# Redesigning an antibody Fv against a SUKH-1 family protein

A phenylalanine, the next-to-last residue of the target chain, sits against the antibody's heavy-chain loops on a surface rich in glutamates. The target is an SMI1/KNR4 family (SUKH-1) protein from Flavobacteriaceae, or possibly one domain of it.

Target sequence: MIKYEYLKEFEGNSGITSEKLSFLKLPERLPEDYIELLKQFNGGEGEVGEEYLVLHKADELIEINKDIEIAKFDKNIFVIGSNGGGEFVAIDFRNEKPIYILIPFIFEYDAIIELGSNIDELFERIYTVGFFE

Starting design: VH: EVQLQESGPSLVKPSQTLSLTCSVTGDSKSKYHVSWIRKFPGNKLEYMGYINYRGYTAYHPSLKSRISITRDTSKNQYYLQLNSVTTEDTATYYCARKSDFYWGQGTSVTVSS VL: DIVLTQSPATLSVTPGDSVSLSCRASQSVYGYLHWYQQKSHESPRLLIKYASTLASGIPSRFSGSGSGTDFTLSINSVETEDFGMYFCQQGLFAPFTFGGGTKLEIK

Backbone model:
Amino acid sequence: MIKYEYLKEFEGNSGITSEKLSFLKLPERLPEDYIELLKQFNGGEGEVGEEYLVLHKADELIEINKDIEIAKFDKNIFVIGSNGGGEFVAIDFRNEKPIYILIPFIFEYDAIIELGSNIDELFERIYTVGFFE
Amino acid sequence: EVQLQESGPSLVKPSQTLSLTCSVTGDSKSKYHVSWIRKFPGNKLEYMGYINYRGYTAYHPSLKSRISITRDTSKNQYYLQLNSVTTEDTATYYCARKSDFYWGQGTSVTVSS
Amino acid sequence: DIVLTQSPATLSVTPGDSVSLSCRASQSVYGYLHWYQQKSHESPRLLIKYASTLASGIPSRFSGSGSGTDFTLSINSVETEDFGMYFCQQGLFAPFTFGGGTKLEIK
């Protein structure tokens, strides 16, 4: 799972119960490892290495995605957080296997950065090299 | 120990181009988003735009036709260019490192004949 | 554009008083609300990020609360170095916007 040293400065909220999660009607395409992360930490924020990471609470996800209008840009991108610096952290479903990505608040395909194929890779990437390489 | 320092002219004539420099020191990281913000007389703050580490820019829509934000990674410097200025562009201009919300000291610019 | 309305415009207090500053957004910004302090002749300094998270190096007498449209910055037992301007900023909807500020001054 995520190494403890990656989470040292990350303040996660209490995990959401499976019951509460089932009522939220989140997209069924969400990867299981992300769903398990929500059960461990229901969002949170803090430093991961030299970067800042914000992850949204499960009950905010649907409305945030609606309000920022990500589906008008691409219906296969689902925002789960931000880097605190003007980019969202999202899950990209455009291909058969979902990928965690960074995308600017002003949406552009050319500016998308792939971060990893699972939660463990996401945190390791942020911790060891950061969002931008 | 990170420091951001704005520099440039304090007086610019209408219709000219305002050019400002943001110098970043005290940090070995090259992976910054740098934003430009200005504070008008009367304490109104306006977010002008940013440039990310990869060189991508995003601008306030009202400024998009006349703003340019660029950088020189070898000098760790970031540049603001604002074309066709008017007296309404008189403000204190700040650069900021968005991810940690650190602001430079600001530089006062007056646009006047 | 999201309008952030700060109140009061000016708040006069004696050191040792506890105060609350309000920021109201014209639509929900969820938790994407940040608070800055700007003292005379200084640049803005981040106090609170994401509604309630105290920024590094900020004294614990500062706290933030709220979500959605209504946000509060609280200062418990104001000190003389706290006088100055306070701004809120939303960071969810482009273009990002700031409130008009609250001036905290000595009575």

All structures and binding outcomes here are computed estimates, and none has been measured. Residues are numbered sequentially along each chain. Heavy and light residues belong to the antibody.

## 1. Heavy Y56F and light Y32E

Heavy Tyr56 rests on target Ala111, while light Tyr32 hydrogen-bonds to target His56 and lies against it and Ser82. The pair is predicted to impair binding, and no reliable pose emerges. Trading a ring for a carboxylate near an acidic surface may be costly, but the changes cannot be separated.

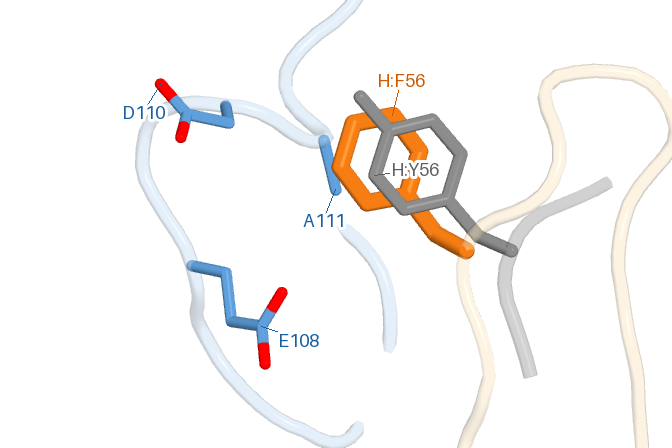
Heavy Y56F near target Glu108, Asp110 and Ala111, with the old side chain gray, the new one orange and target residues blue. The close-ups each come from a single predicted structure, whose polar contacts are dashed; the text goes by what most predictions agree on, which may be fewer bonds.

## 2. Light F93Q

Light Phe93, in CDR-L3, lies against Asp67 and Ile68 on a target helix. With glutamine, predicted binding is sharply reduced. The model cannot place the antibody confidently, suggesting that a flexible amide poorly replaces the ring over Ile68.

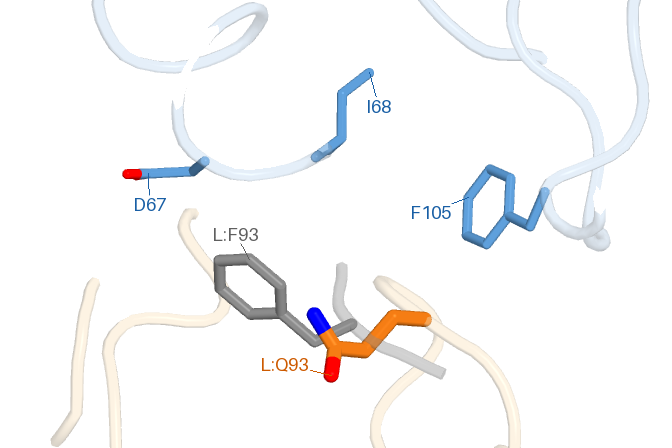
Light F93Q with target Asp67, Ile68 and Phe105.

## 3. Light Y50L and light L92S

Light Tyr50 covers target strand residues Glu45, Tyr52 and Val54, and light Leu92 meets target Ile68 and Phe88. This design ranks far lower and has no dependable pose. Both changes shrink side chains on largely hydrophobic patches, so either could be responsible.

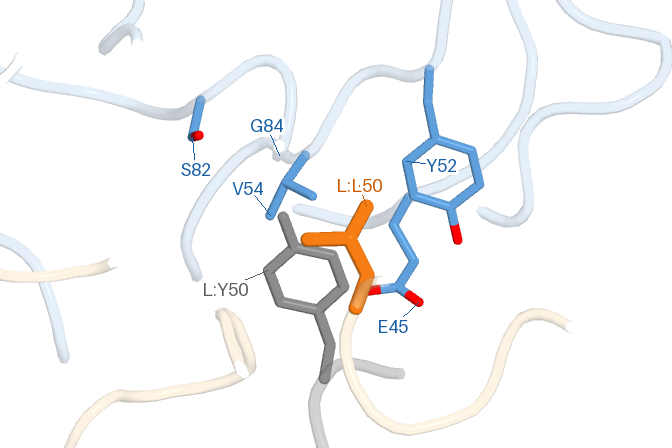
Light Y50L with target Glu45, Tyr52, Val54, Ser82 and Gly84.

## 4. Heavy F101L and light Y30K

Heavy Phe101 only grazes target Gly84. Light Tyr30 lies along target Glu63 and Ile64, hydrogen-bonding to Asp67 and the Glu63 backbone. The design is much less likely to bind, by the model, and its pose is uncertain. Lysine's favorable charge may not replace the ring's fit, though heavy Phe101 could also support its own loop.

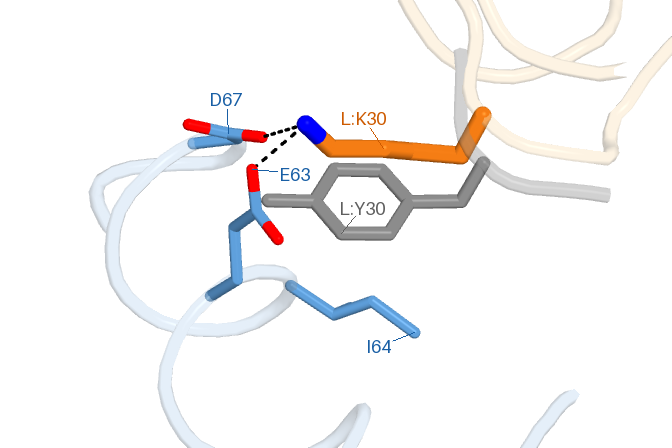
Light Y30K with target Glu63, Ile64 and Asp67.

## 5. Heavy S99H and light Y32N

Heavy Ser99 brushes target Gly85, and light Tyr32 contacts target His56 and Ser82. Predicted binding is reduced, with no trustworthy pose. Both replacements of light Tyr32 so far accompany a decline, hinting that it matters, although histidine could also crowd the target's glycine-rich loop.

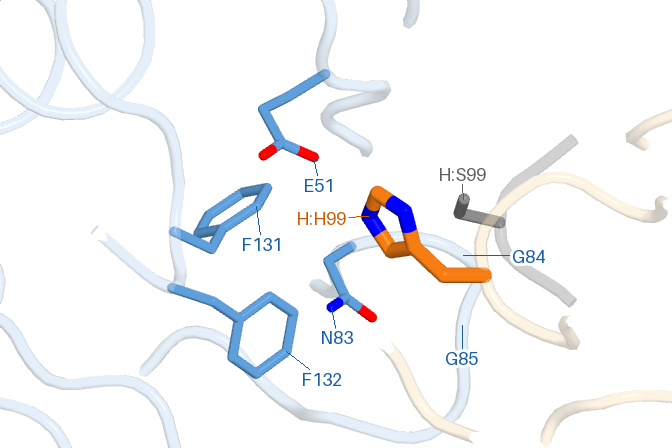
Heavy S99H with target Glu51, Asn83, Gly84, Gly85, Phe131 and Phe132.

## 6. Light G91P

Light Gly91 makes only marginal contact with target Phe105. Proline is predicted to impair binding severely, leaving the pose unresolved. So faint a contact does not explain this; proline may distort the CDR-L3 backbone that positions light Leu92 and Phe93.

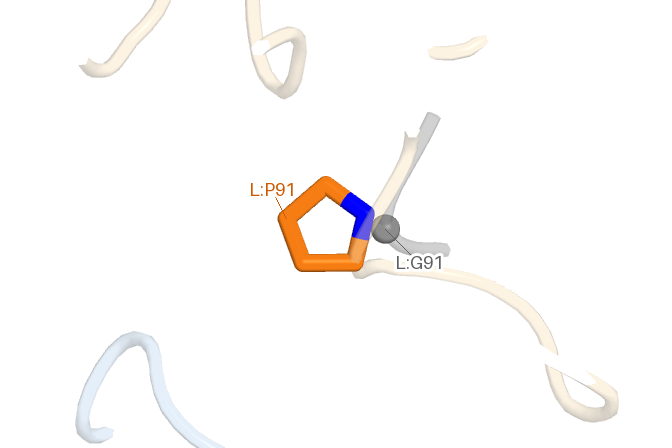
Light G91P, with no target residue close enough to be drawn.

## 7. Heavy H33G

Heavy His33, in CDR-H1, hydrogen-bonds to target Glu87 and presses against it and Phe132. The glycine design is predicted to bind much more tightly and becomes the running best. Glycine makes no persistent contact, but heavy Asn52 gains a hydrogen bond to target Glu87, while heavy Tyr53 leaves target Glu133. Removing the ring may let neighboring residues settle more favorably.

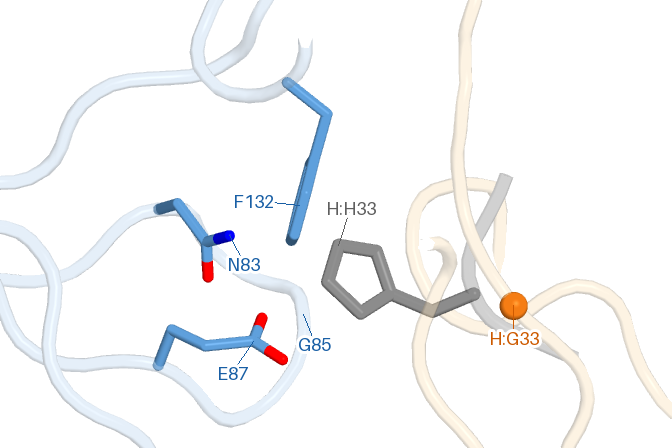
Heavy H33G with target Asn83, Gly85, Glu87 and Phe132.

## 8. Heavy S30Y and heavy Y56F

Heavy Ser30 scarcely reaches target Glu50, and heavy Tyr56 rests on target Ala111. Predicted binding is improved, and both changes join the running best. Heavy Tyr30 now leans on target Glu50, and heavy Phe56 spreads across target Pro104, Ile106, Glu108 and Ala111. Either broader contact could help. Since heavy Y56F is tolerated here, suspicion in design 1 shifts toward light Y32E, though the background differs.

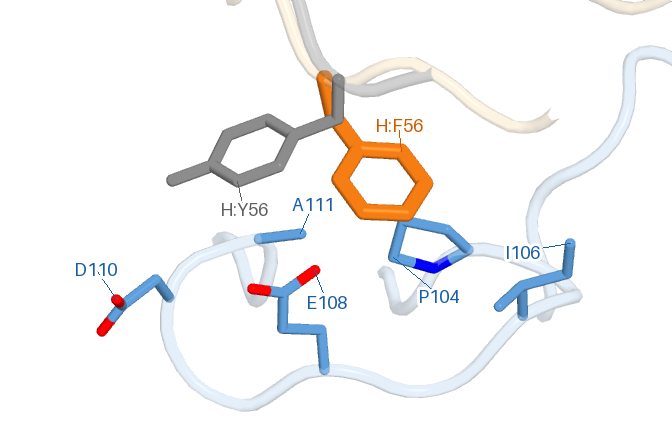
Heavy Y56F with target Pro104, Ile106, Glu108, Asp110 and Ala111.

## 9. Heavy Y50W

Heavy Tyr50 hydrogen-bonds to target Glu87 and the Gly86 backbone, and touches Glu87 and Phe105. Predicted binding is essentially unchanged, so tyrosine stays. Tryptophan contacts all three residues without those hydrogen bonds, its larger surface perhaps compensating.

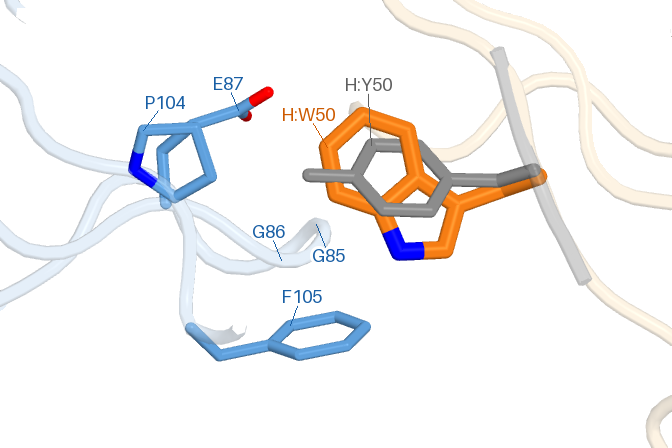
Heavy Y50W with target Gly85, Gly86, Glu87, Pro104 and Phe105.

## 10. Heavy G33E and heavy Y53P

Heavy Gly33 has no lasting target contact, and heavy Tyr53 sits on target Phe132. The design ranks higher and becomes the running best.

Heavy Glu33 hydrogen-bonds to target Asn83 and fits against Gly85, Glu87 and Phe132, despite sharing Glu87's charge. Heavy Pro53 keeps the Phe132 contact. Heavy Ser28 gains a hydrogen bond to target Glu50, and heavy Arg54 gains one to the target Phe132 backbone, while some contacts with target Phe105 and Gly86 disappear. The new bonds may outweigh the repulsion, and proline may stiffen CDR-H2, but neither change is isolated.

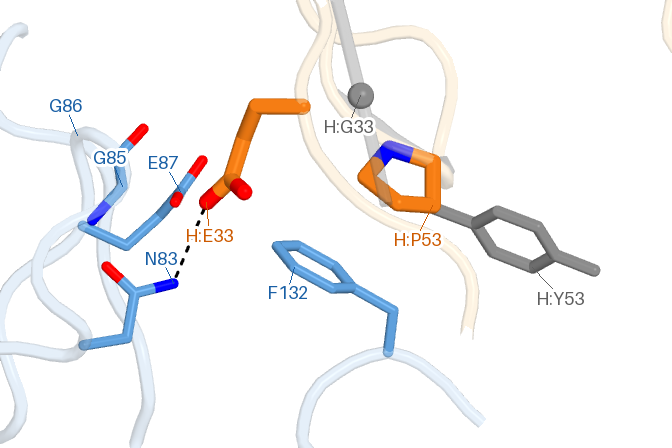
Heavy G33E and Y53P with target Asn83, Gly85, Gly86, Glu87 and Phe132.

## 11. Heavy P53E and light K49V

Heavy Pro53 touches target Phe132, and light Lys49, a framework residue, lies on target Tyr52. The design is predicted to bind more weakly and is set aside. Heavy Glu53 still meets Phe132 but approaches the like charge of target Glu51, and heavy Tyr30 loses its contacts with target Glu51, Tyr127 and Gly130. Light Val49 hardly reaches target Glu45 and Tyr52. Repulsion and lost packing are both plausible causes.

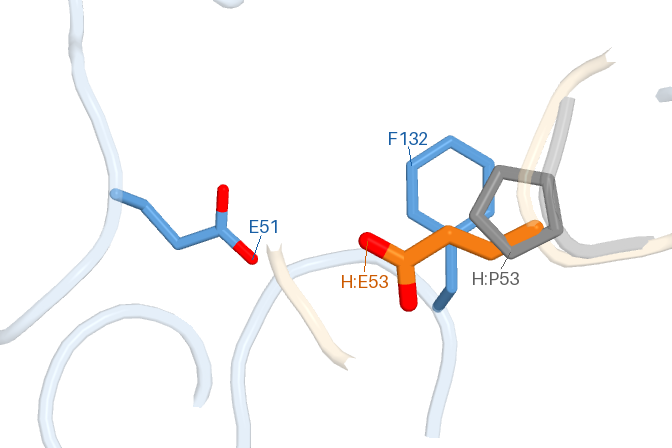
Heavy P53E with target Glu51 and Phe132.

## 12. Light Y50W

Light Tyr50 spans target Glu45, Tyr52 and Val54. Tryptophan ranks about level with the running best and is not kept. It preserves these contacts and adds target Gly84, while light Tyr32 loses a hydrogen bond to target Ser82 amid other small shifts. The patch seems to accept either large aromatic.

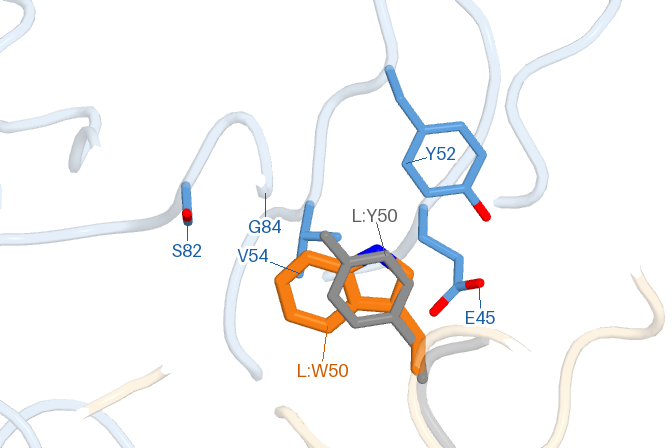
Light Y50W with target Glu45, Tyr52, Val54, Ser82 and Gly84.

## 13. Heavy R54L and light Y32W

Heavy Arg54 lies on target Ile113 and Phe132, near the like-charged Arg125, and hydrogen-bonds to the Phe132 and Glu133 backbone. Light Tyr32 hydrogen-bonds to target His56 and Ser82. Predicted binding is greatly reduced. Heavy Leu54 retains only Ile113, and light Trp32 touches Val54, His56 and Ser82 without hydrogen bonding. Losing polar anchors on both chains probably matters, in unknown proportions.

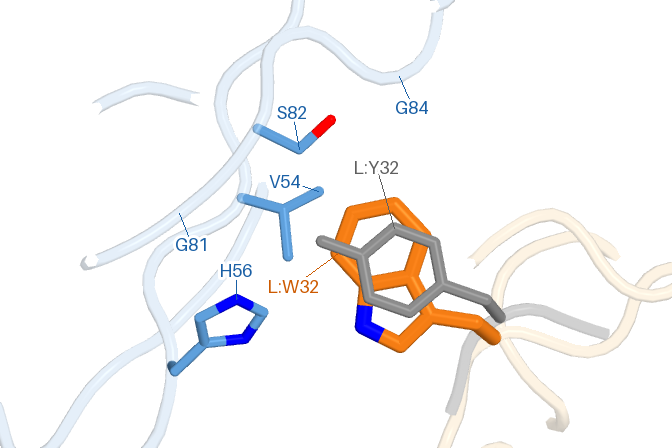
Light Y32W with target Val54, His56, Gly81, Ser82 and Gly84.

## 14. Heavy K98Y

Heavy Lys98, in CDR-H3, rests against target Gly85. Tyrosine leaves predicted binding about the same, so lysine remains. The ring makes the same contact and light Phe96 gains target Gly86, while CDR-H1 loses contacts with target Glu50 and Glu51. Positive charge appears dispensable here.

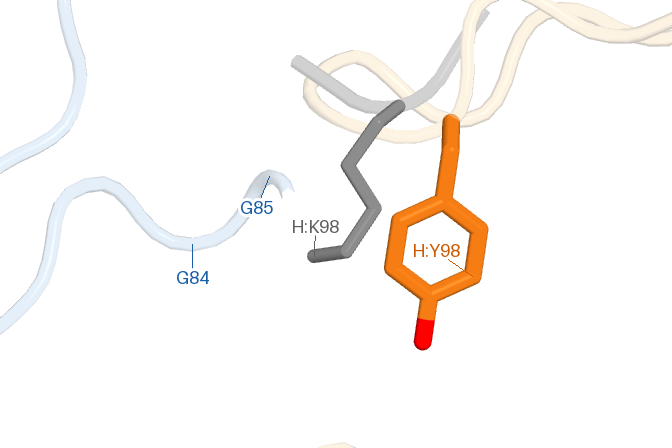
Heavy K98Y with target Gly84 and Gly85.

## 15. Heavy F56Y and light F93G

Heavy Phe56 covers target Pro104, Glu108 and Ala111, and light Phe93 covers target Asp67 and Ile68. The design is far less likely to bind, by the model. Heavy Tyr56 keeps its packing and adds a hydrogen bond to the target Ile106 backbone, whereas light Gly93 makes no stable contact. Given design 2, the missing light-chain ring is the likelier cause.

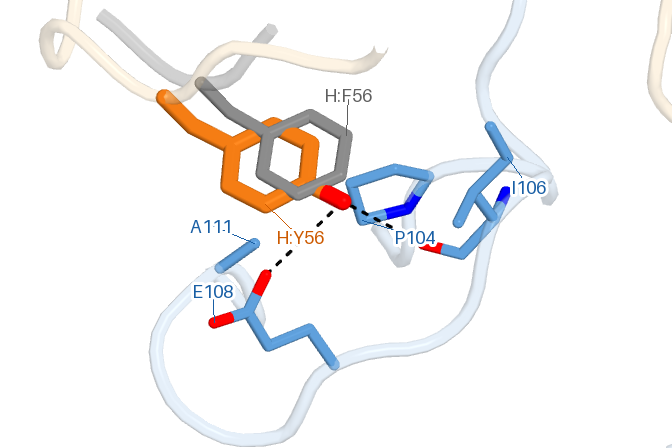
Heavy F56Y with target Pro104, Ile106, Glu108 and Ala111.

## 16. Light T53M and light F93L

Light Thr53 hydrogen-bonds to target Glu45, and light Phe93 lies over target Asp67 and Ile68. This design ranks far lower. Methionine touches Glu45 without the bond, leucine reaches only Ile68, and light Leu92 loses target Phe88. Hydrophobicity alone may be insufficient at light position 93, although the lost hydrogen bond could contribute.

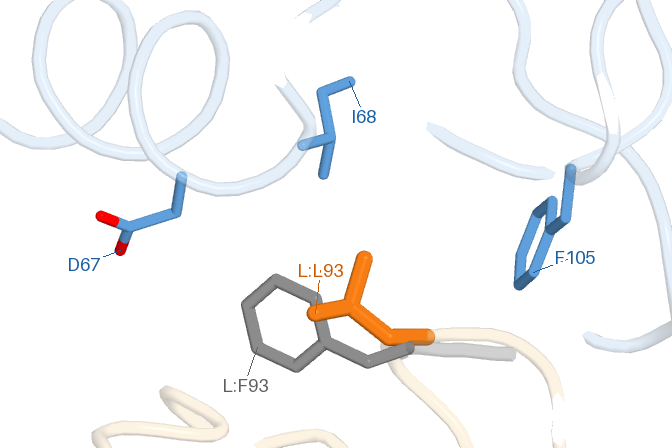
Light F93L with target Asp67, Ile68 and Phe105.

## The final design

Design 10 is the best overall, carrying heavy S30Y, H33E (by way of glycine), Y53P and Y56F with the original light chain. It has a confidently modelled interface and is predicted to bind much more tightly than the start.

Final sequence: VH: EVQLQESGPSLVKPSQTLSLTCSVTGDSKYKYEVSWIRKFPGNKLEYMGYINPRGFTAYHPSLKSRISITRDTSKNQYYLQLNSVTTEDTATYYCARKSDFYWGQGTSVTVSS VL: DIVLTQSPATLSVTPGDSVSLSCRASQSVYGYLHWYQQKSHESPRLLIKYASTLASGIPSRFSGSGSGTDFTLSINSVETEDFGMYFCQQGLFAPFTFGGGTKLEIK

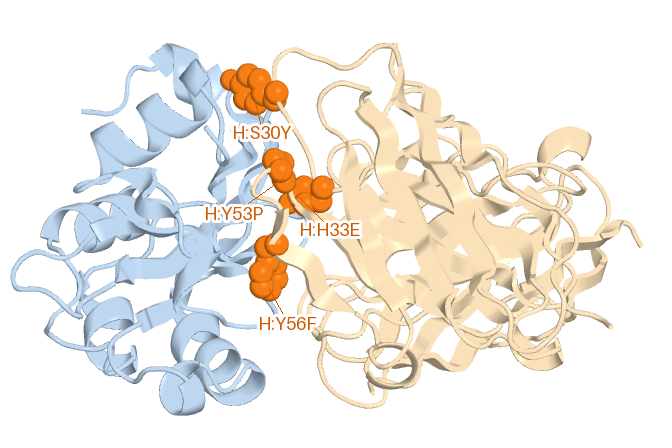
The final complex, with the target pale blue, the binder pale orange and side chains that differ from the start as orange spheres.

## What this target wants

The predictions favor a light chain that covers the target's hydrophobic patches: Phe93 and Leu92 around target Ile68, and tyrosine or tryptophan at position 50 over target Tyr52 and Val54. They also favor tyrosines that both pack and hydrogen-bond, light Tyr30 at target Asp67 and light Tyr32 at target His56 and Ser82. The support is clearest for light Phe93, the only one of these whose replacement alone lowers predicted binding.

On the heavy chain, they favor aromatics at positions 30, 50 and 56, and Pro53 beside target Phe132, with Arg54 bonding to the target's terminal backbone. At position 33, glycine ranks well above histidine, and glutamate paired with Pro53 ranks higher still.

The predictions argue against proline at light 91, smaller side chains on the light-chain contacts and, less certainly, glutamate at heavy 53 or the loss of hydrogen bonds at heavy 54 and light 32. Extra bulk at either position 50 or at heavy 98 brings no predicted gain, and local fit appears a better guide than the target's overall negative charge.